Client: The target is a NUDIX domain-containing protein from Shimazuella, and the binder is an 87-residue minibinder.

Target: MQVLQTYHDVLWLPQPNKISEVLSSDLPPMEQITTVFGLITYKKQILLANLYRGWDLPGGHVEEGESLEETLVREVYEETKVIVEKPALIGYQQMEVLAEKPNEYRYPYPVSYQVHYHAKVRKICDFTGDQETTGRGFFTYEQVKGLENLQLRLGLISHILEKIV

Starting design: QQLYFGEFIDYVFGKDSDFNPNNEDDLLELIEYMIDKFGGKLTEEQLEEMAQFLLKIVEKSKLDEESKKNLEKEIYSKYEKVLKKKQ

A model of the two together, with the target as the first chain:
């Protein structure tokens, strides 16, 4: 387990708080995982989907009866029409709420996780925008650094792009 | 200066909320939470960036033009109200 980057006192979490990018080959407790994200690589670039909130990693929530890897593969295809090779766990964003538990706080407390898997592209299928995703693309690390939704994941992204040289 | 809006939406409207970005009531709830509850913690520049971010979400939605105009009015009204409190 290796901490790549830490961010303090993010405005929309109860404060004080801490968000850490963590390399890990082991899953955090399943009951504390909120989301699965894919770091999908092709020619030293990563796959992004143009969602309602802008360009972001493909991913989503686990459906009943699915493994995390099955969720990732399904969400990547649904959002981008990309078929991936077998995913491997890279790590997670660890979100720590250091404040006392707020009334009506419904997420895992004091810690929750957004897990990240790496997979290589197996096939890039034809893409037509739909109501969920209006675009897809492969972005270099330099392009990703300019994207609003990816700033808290730059450590994980740069790690995987350097590793696959 | 980045406000991490993507992470904020995942936190507020993650798996427990079933958030639908093409539903007017869900977008209104997002707008109310971000501006009414959170806007007071932002600088004037950050508040404007949040309002612009929300306007982009509304514009990208598949709602009809009347619904989009209603949500845009709500964003501007709430933005101005919070901005006045900072004066």

How does it sit?

Consultant: All structures here are computed rather than measured, as is every verdict on whether binding rises, falls or holds. The binder's Leu3, Tyr4, Phe5, Phe8 and Phe38 gather around target Trp12, while its Tyr11 lies against target Leu13, Tyr105 and Tyr107. Binder Ile9, Phe19, Pro21 and Ile57 cover target Tyr52, and binder Lys60 hydrogen-bonds to target Asn50 and Leu51.

Client: What does the first trial, V12L/F53H/K62Y, do?

Consultant: It ranks lower, with no reliable placement, so the starting design remains the parent sequence. Binder Phe53 rests against target Arg53 and Glu148, whereas binder Val12 and Lys62 make little or no contact. A smaller, more polar histidine may cover that patch poorly, but no mutation is isolated.

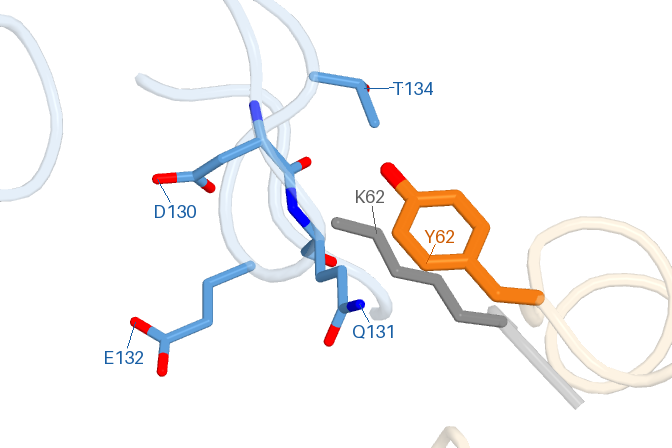
K62Y beside target Asp130, Gln131, Glu132 and Thr134, with the old side chain gray, the new one orange and target residues blue. These views use one predicted model apiece and draw its polar contacts as dashes; some don't hold up in repeat predictions, and the text doesn't count them.

Client: And F8M, in the first helix?

Consultant: The modelled interaction gets stronger, and Met8 is carried forward. Like phenylalanine, it leans on target Trp12, but its flexible chain may fit the ring better. Binder Glu7 gains hydrogen bonds to the backbone of target Leu150 and Gln151, although binder Lys60 loses its bond to target Asn50.

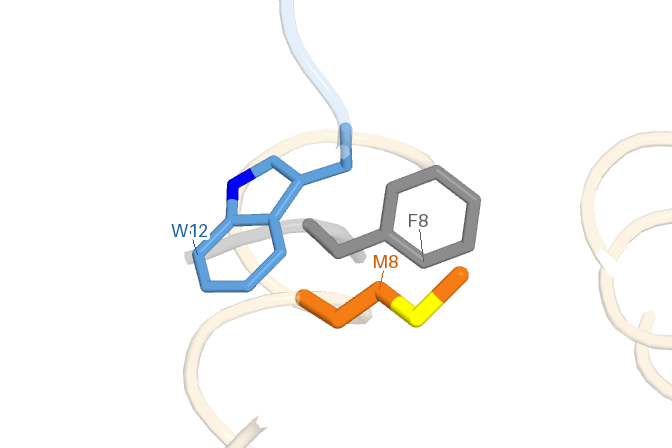
F8M beside target Trp12.

Client: What about Y4F/G6L/Y11G?

Consultant: It is a far poorer predicted binder and cannot be placed with confidence. In the parent sequence, binder Tyr4 touches target Gln151, binder Gly6 bonds through its backbone to target Asn149, and binder Tyr11 nestles among target Trp12, Leu13, Met95 and Tyr107. Glycine would empty that niche and loosen the helix, though leucine might also crowd position 6.

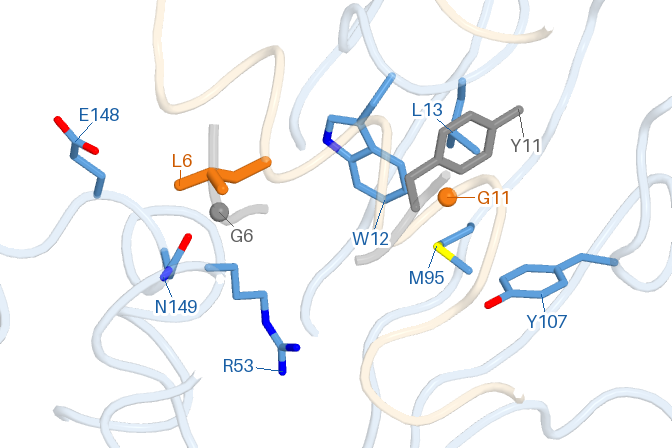
Y11G and G6L with target Trp12, Leu13, Met95, Tyr107 and Asn149.

Client: How does Q2P/F5L/I75V fare?

Consultant: It ranks higher and becomes the parent sequence. None of these positions holds a steady target contact before or after, so direct contacts don't explain it. Elsewhere, binder Leu3 and Tyr4 gain backbone hydrogen bonds to target Trp12, and binder Lys60 regains target Asn50, perhaps reflecting a subtle repositioning.

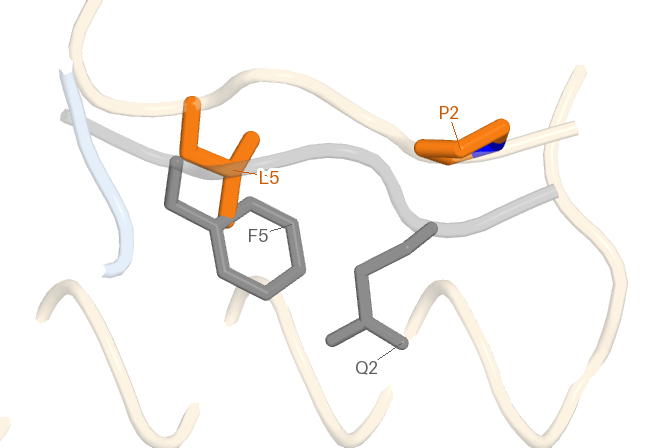
F5L and Q2P, with no target residue close enough to draw.

Client: What happens with K15Q?

Consultant: It is predicted to destabilize the complex greatly, leaving the pose uncertain. Binder Lys15, in the first helix, lies along target Thr34, His61 and Tyr107, with a backbone hydrogen bond to His61. Glutamine is shorter and uncharged, and may not replace those contacts in this parent sequence.

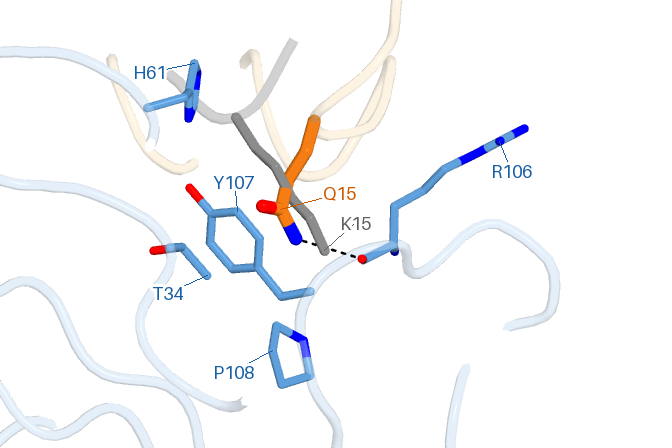
K15Q near target Thr34, His61, Arg106 and Tyr107.

Client: And L3Y/F19L/F38Y?

Consultant: The modelled interaction gets much weaker, and no dependable pose emerges. Binder Leu3 and Phe38 contact target Trp12 in the parent sequence, and binder Phe19 meets target Tyr52. Both aromatic patches could be disturbed, so the cause is unresolved.

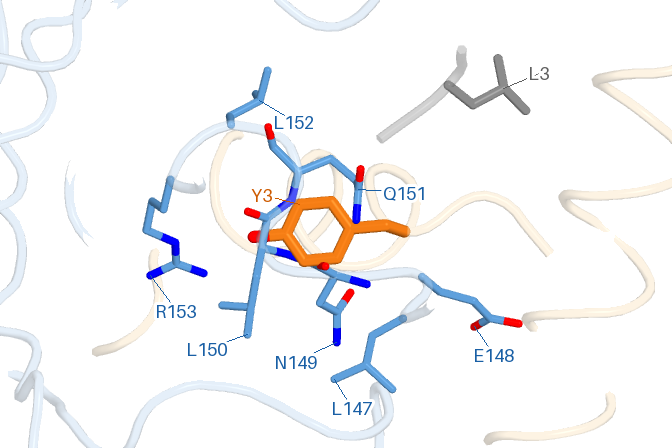
L3Y, with the variant laid onto the earlier design's pose, near target Glu148, Asn149, Gln151 and Leu152.

Client: What comes of S17D/F19H/L30I/K62E?

Consultant: This ranks lower, so the parent sequence stands. Binder His19 loses phenylalanine's contact with target Tyr52, and binder Lys60 leaves that ring too. Binder position 17 stays clear of the target, 30 still grazes target Tyr52, and 62 still touches target Gln131. Poorer coverage of the tyrosine is the likeliest explanation.

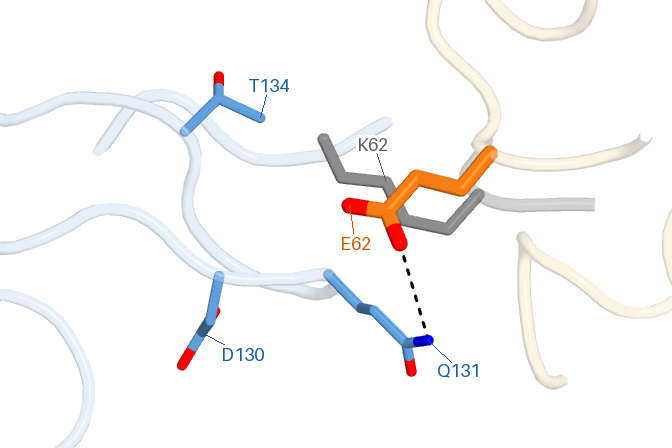
K62E beside target Asp130, Gln131 and Thr134.

Client: What about E7N/D10G/V12T?

Consultant: The ranking is about level, and the mutations are not kept. Binder Asn7 bonds to the backbone of target Asn149, whereas glutamate reaches that of Leu150, Gln151 and Leu152. Binder Gly10 gives up salt bridges to target Arg53 and Arg153, but also removes a negative charge near target Asp56, which may compensate. Binder Thr12 lacks valine's backbone bond to target Tyr107.

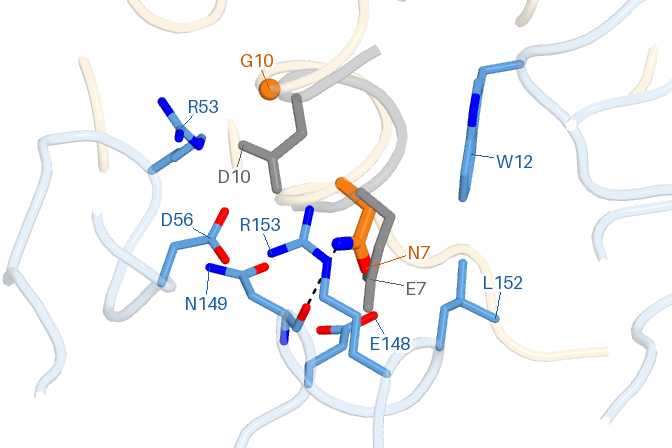
E7N and D10G with target Trp12, Arg53, Asp56, Asn149 and Arg153.

Client: And I9M/D10E/Y33V/K56H?

Consultant: It ranks far lower, without a trustworthy pose. The mutations alter binder Ile9 against target Tyr52 and Arg53, binder Asp10 between the target arginines, and binder Lys56, which forms a salt bridge with target Glu148. Binder Tyr33 has no steady target contact. Longer side chains at 9 and 10 might crowd the interface, and histidine would probably weaken the bridge.

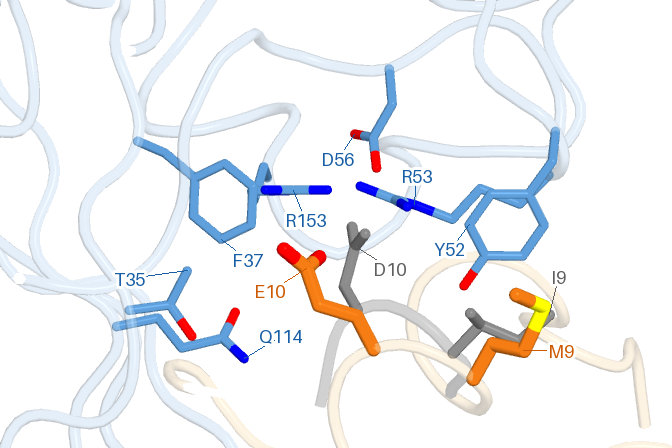
D10E and I9M, with the variant laid onto the earlier design's pose, near target Phe37, Tyr52, Arg53, Asp56 and Arg153.

Client: How about Y11F/F13A/K15Q/F38Y?

Consultant: The set is predicted to stabilize the complex and is carried forward. Binder Phe11 gives up tyrosine's hydrogen bonds to target Tyr105 and Ser112, but keeps the hydrophobic niche and bonds through its backbone to target Tyr107. Binder Tyr38 adds a hydrogen bond to the backbone of target Trp12, presumably through its hydroxyl. Binder position 13 only brushes target Tyr52 either way, and binder Gln15 retains just target Tyr107. K15Q is costly alone, so its effect evidently depends on the accompanying residues.

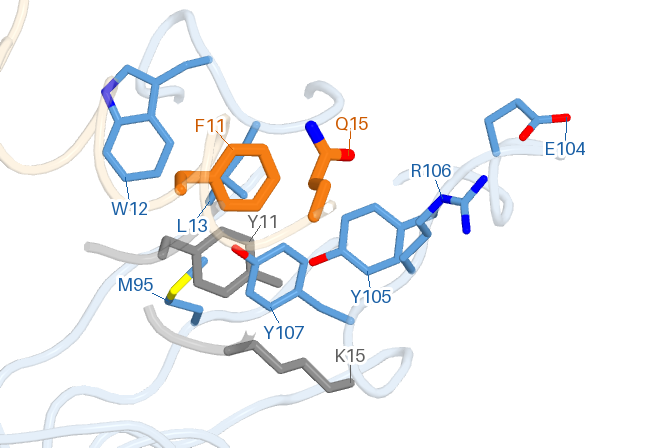
Y11F and K15Q with target Trp12, Leu13, Met95, Tyr105 and Tyr107.

Client: What does M8I/P21A/K60A do?

Consultant: It gives a much poorer predicted binder whose position is uncertain. Branched isoleucine replaces binder Met8 against target Trp12, while alanines trim binder Pro21 and Lys60 beside target Tyr52. Alanine also cannot supply lysine's hydrogen bonds to target Asn50 and the Leu51 backbone. Any of these could matter.

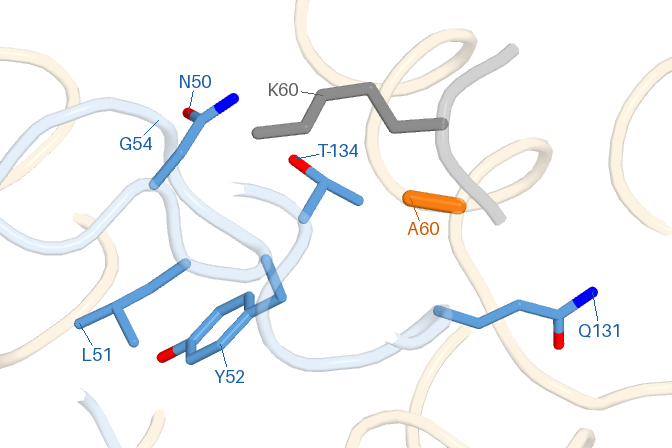
K60A near target Asn50, Leu51 and Tyr52.

Client: And E7N by itself?

Consultant: The modelled interaction is essentially unchanged, so the parent sequence stays. The shorter side chain again trades the backbone of target residues 150 to 152 for that of Asn149, while still touching target Trp12 and Leu152. Either polar residue seems able to find a backbone partner.

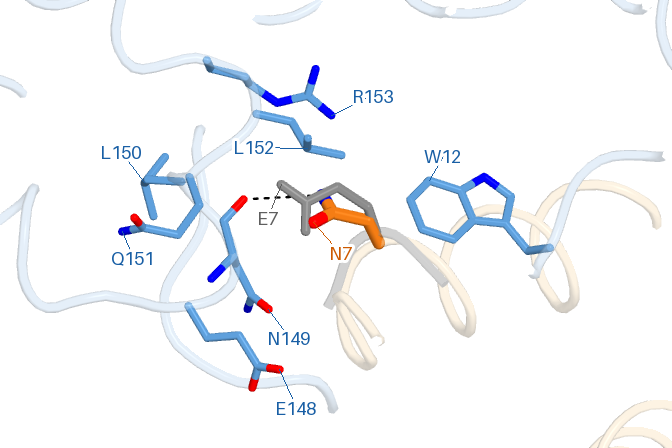
E7N with target Trp12, Asn149, Leu150, Gln151 and Leu152.

Client: What about Y4L/E7N/I9A?

Consultant: This is a better predicted binder and becomes the parent sequence. Binder Leu4 keeps tyrosine's contacts with target Gln151 and Leu152, trades target Val10 for Trp12, and joins binder Leu5 in backbone bonding to target Glu148. Binder Asn7 bonds to target Asn149, and binder Ala9 largely withdraws from target Tyr52. Since E7N alone is neutral, the gain probably involves the other mutations, perhaps through leucine's snugger fit.

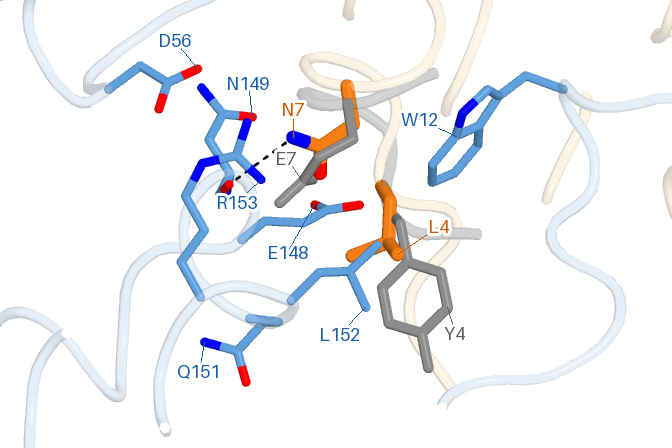
E7N and Y4L with target Trp12, Glu148, Asn149, Gln151 and Leu152.

Client: And L4T/A13F/Q15E?

Consultant: It ranks far lower, and the prediction settles on no credible pose. Threonine offers less hydrophobic surface than binder Leu4, and phenylalanine restores bulk at binder position 13, near target Tyr52. Glutamate lacks the amide with which binder Gln15 probably donates its hydrogen bond to the backbone of target Arg106. These effects cannot be separated.

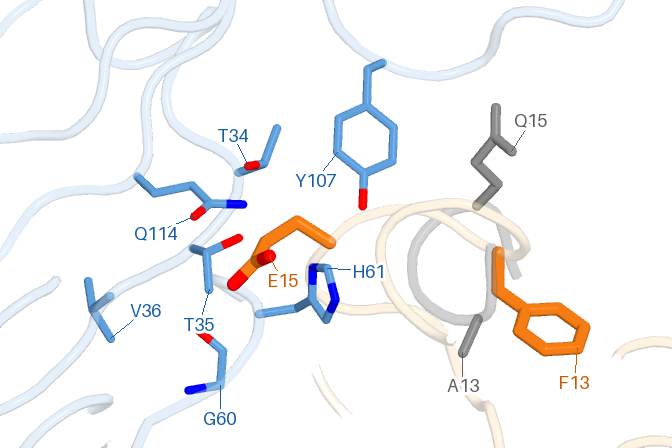
Q15E and A13F, with the variant laid onto the earlier design's pose, near target Thr34, His61 and Tyr107.

Client: How does L3N/L4H/F11M/K41L turn out?

Consultant: The modelled interaction gets far weaker. Binder His4 loses contact with target Glu148, and the backbone bond from binder Leu5 goes too. Binder Met11 keeps phenylalanine's neighbors but loses the backbone bond to target Tyr107. Binder positions 3 and 41 make only glancing contacts to begin with, so looser anchoring at 4 and 11 seems the likelier cause.

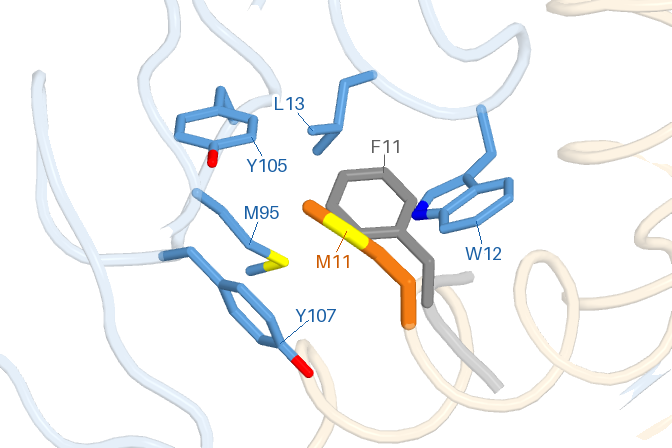
F11M with target Trp12, Leu13, Met95, Tyr105 and Tyr107.

Client: Which design is best overall?

Consultant: The one reached with Y4L/E7N/I9A. It ranks far higher than the start, has a confidently predicted interface, and carries Q2P/Y4L/F5L/E7N/F8M/I9A/Y11F/F13A/K15Q/F38Y/I75V.

Final design: QPLLLGNMADFVAGQDSDFNPNNEDDLLELIEYMIDKYGGKLTEEQLEEMAQFLLKIVEKSKLDEESKKNLEKEVYSKYEKVLKKKQ

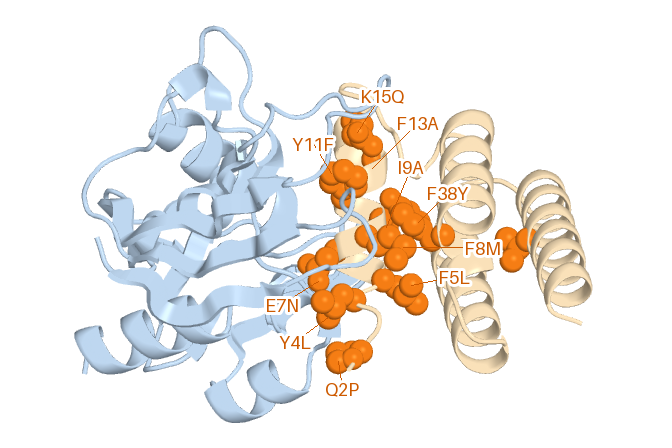
The whole final complex, target pale blue and binder pale orange, with side chains that differ from the start as orange spheres.

Client: What does this target want from a binder?

Consultant: The predictions favor hydrophobic cover for target Trp12, from binder Leu4, Met8 and Tyr38, and an aromatic ring at binder position 11 against target Leu13, Tyr105 and Tyr107. They also favor keeping binder Phe19, Pro21 and Ile57 on target Tyr52, and binder Phe53 on target Arg53.

Around these, the favored polar links run from the backbone of binder residues 4 and 5 to target Glu148, and from binder Lys60 to target Asn50 and Leu51. Binder position 7 accepts glutamate or asparagine, while glutamine at 15 depends on context. The predictions argue against polar residues at 4, 19 or 53, losing the ring at 11, and trimming 21 and 60, though each warning rests on combined mutations.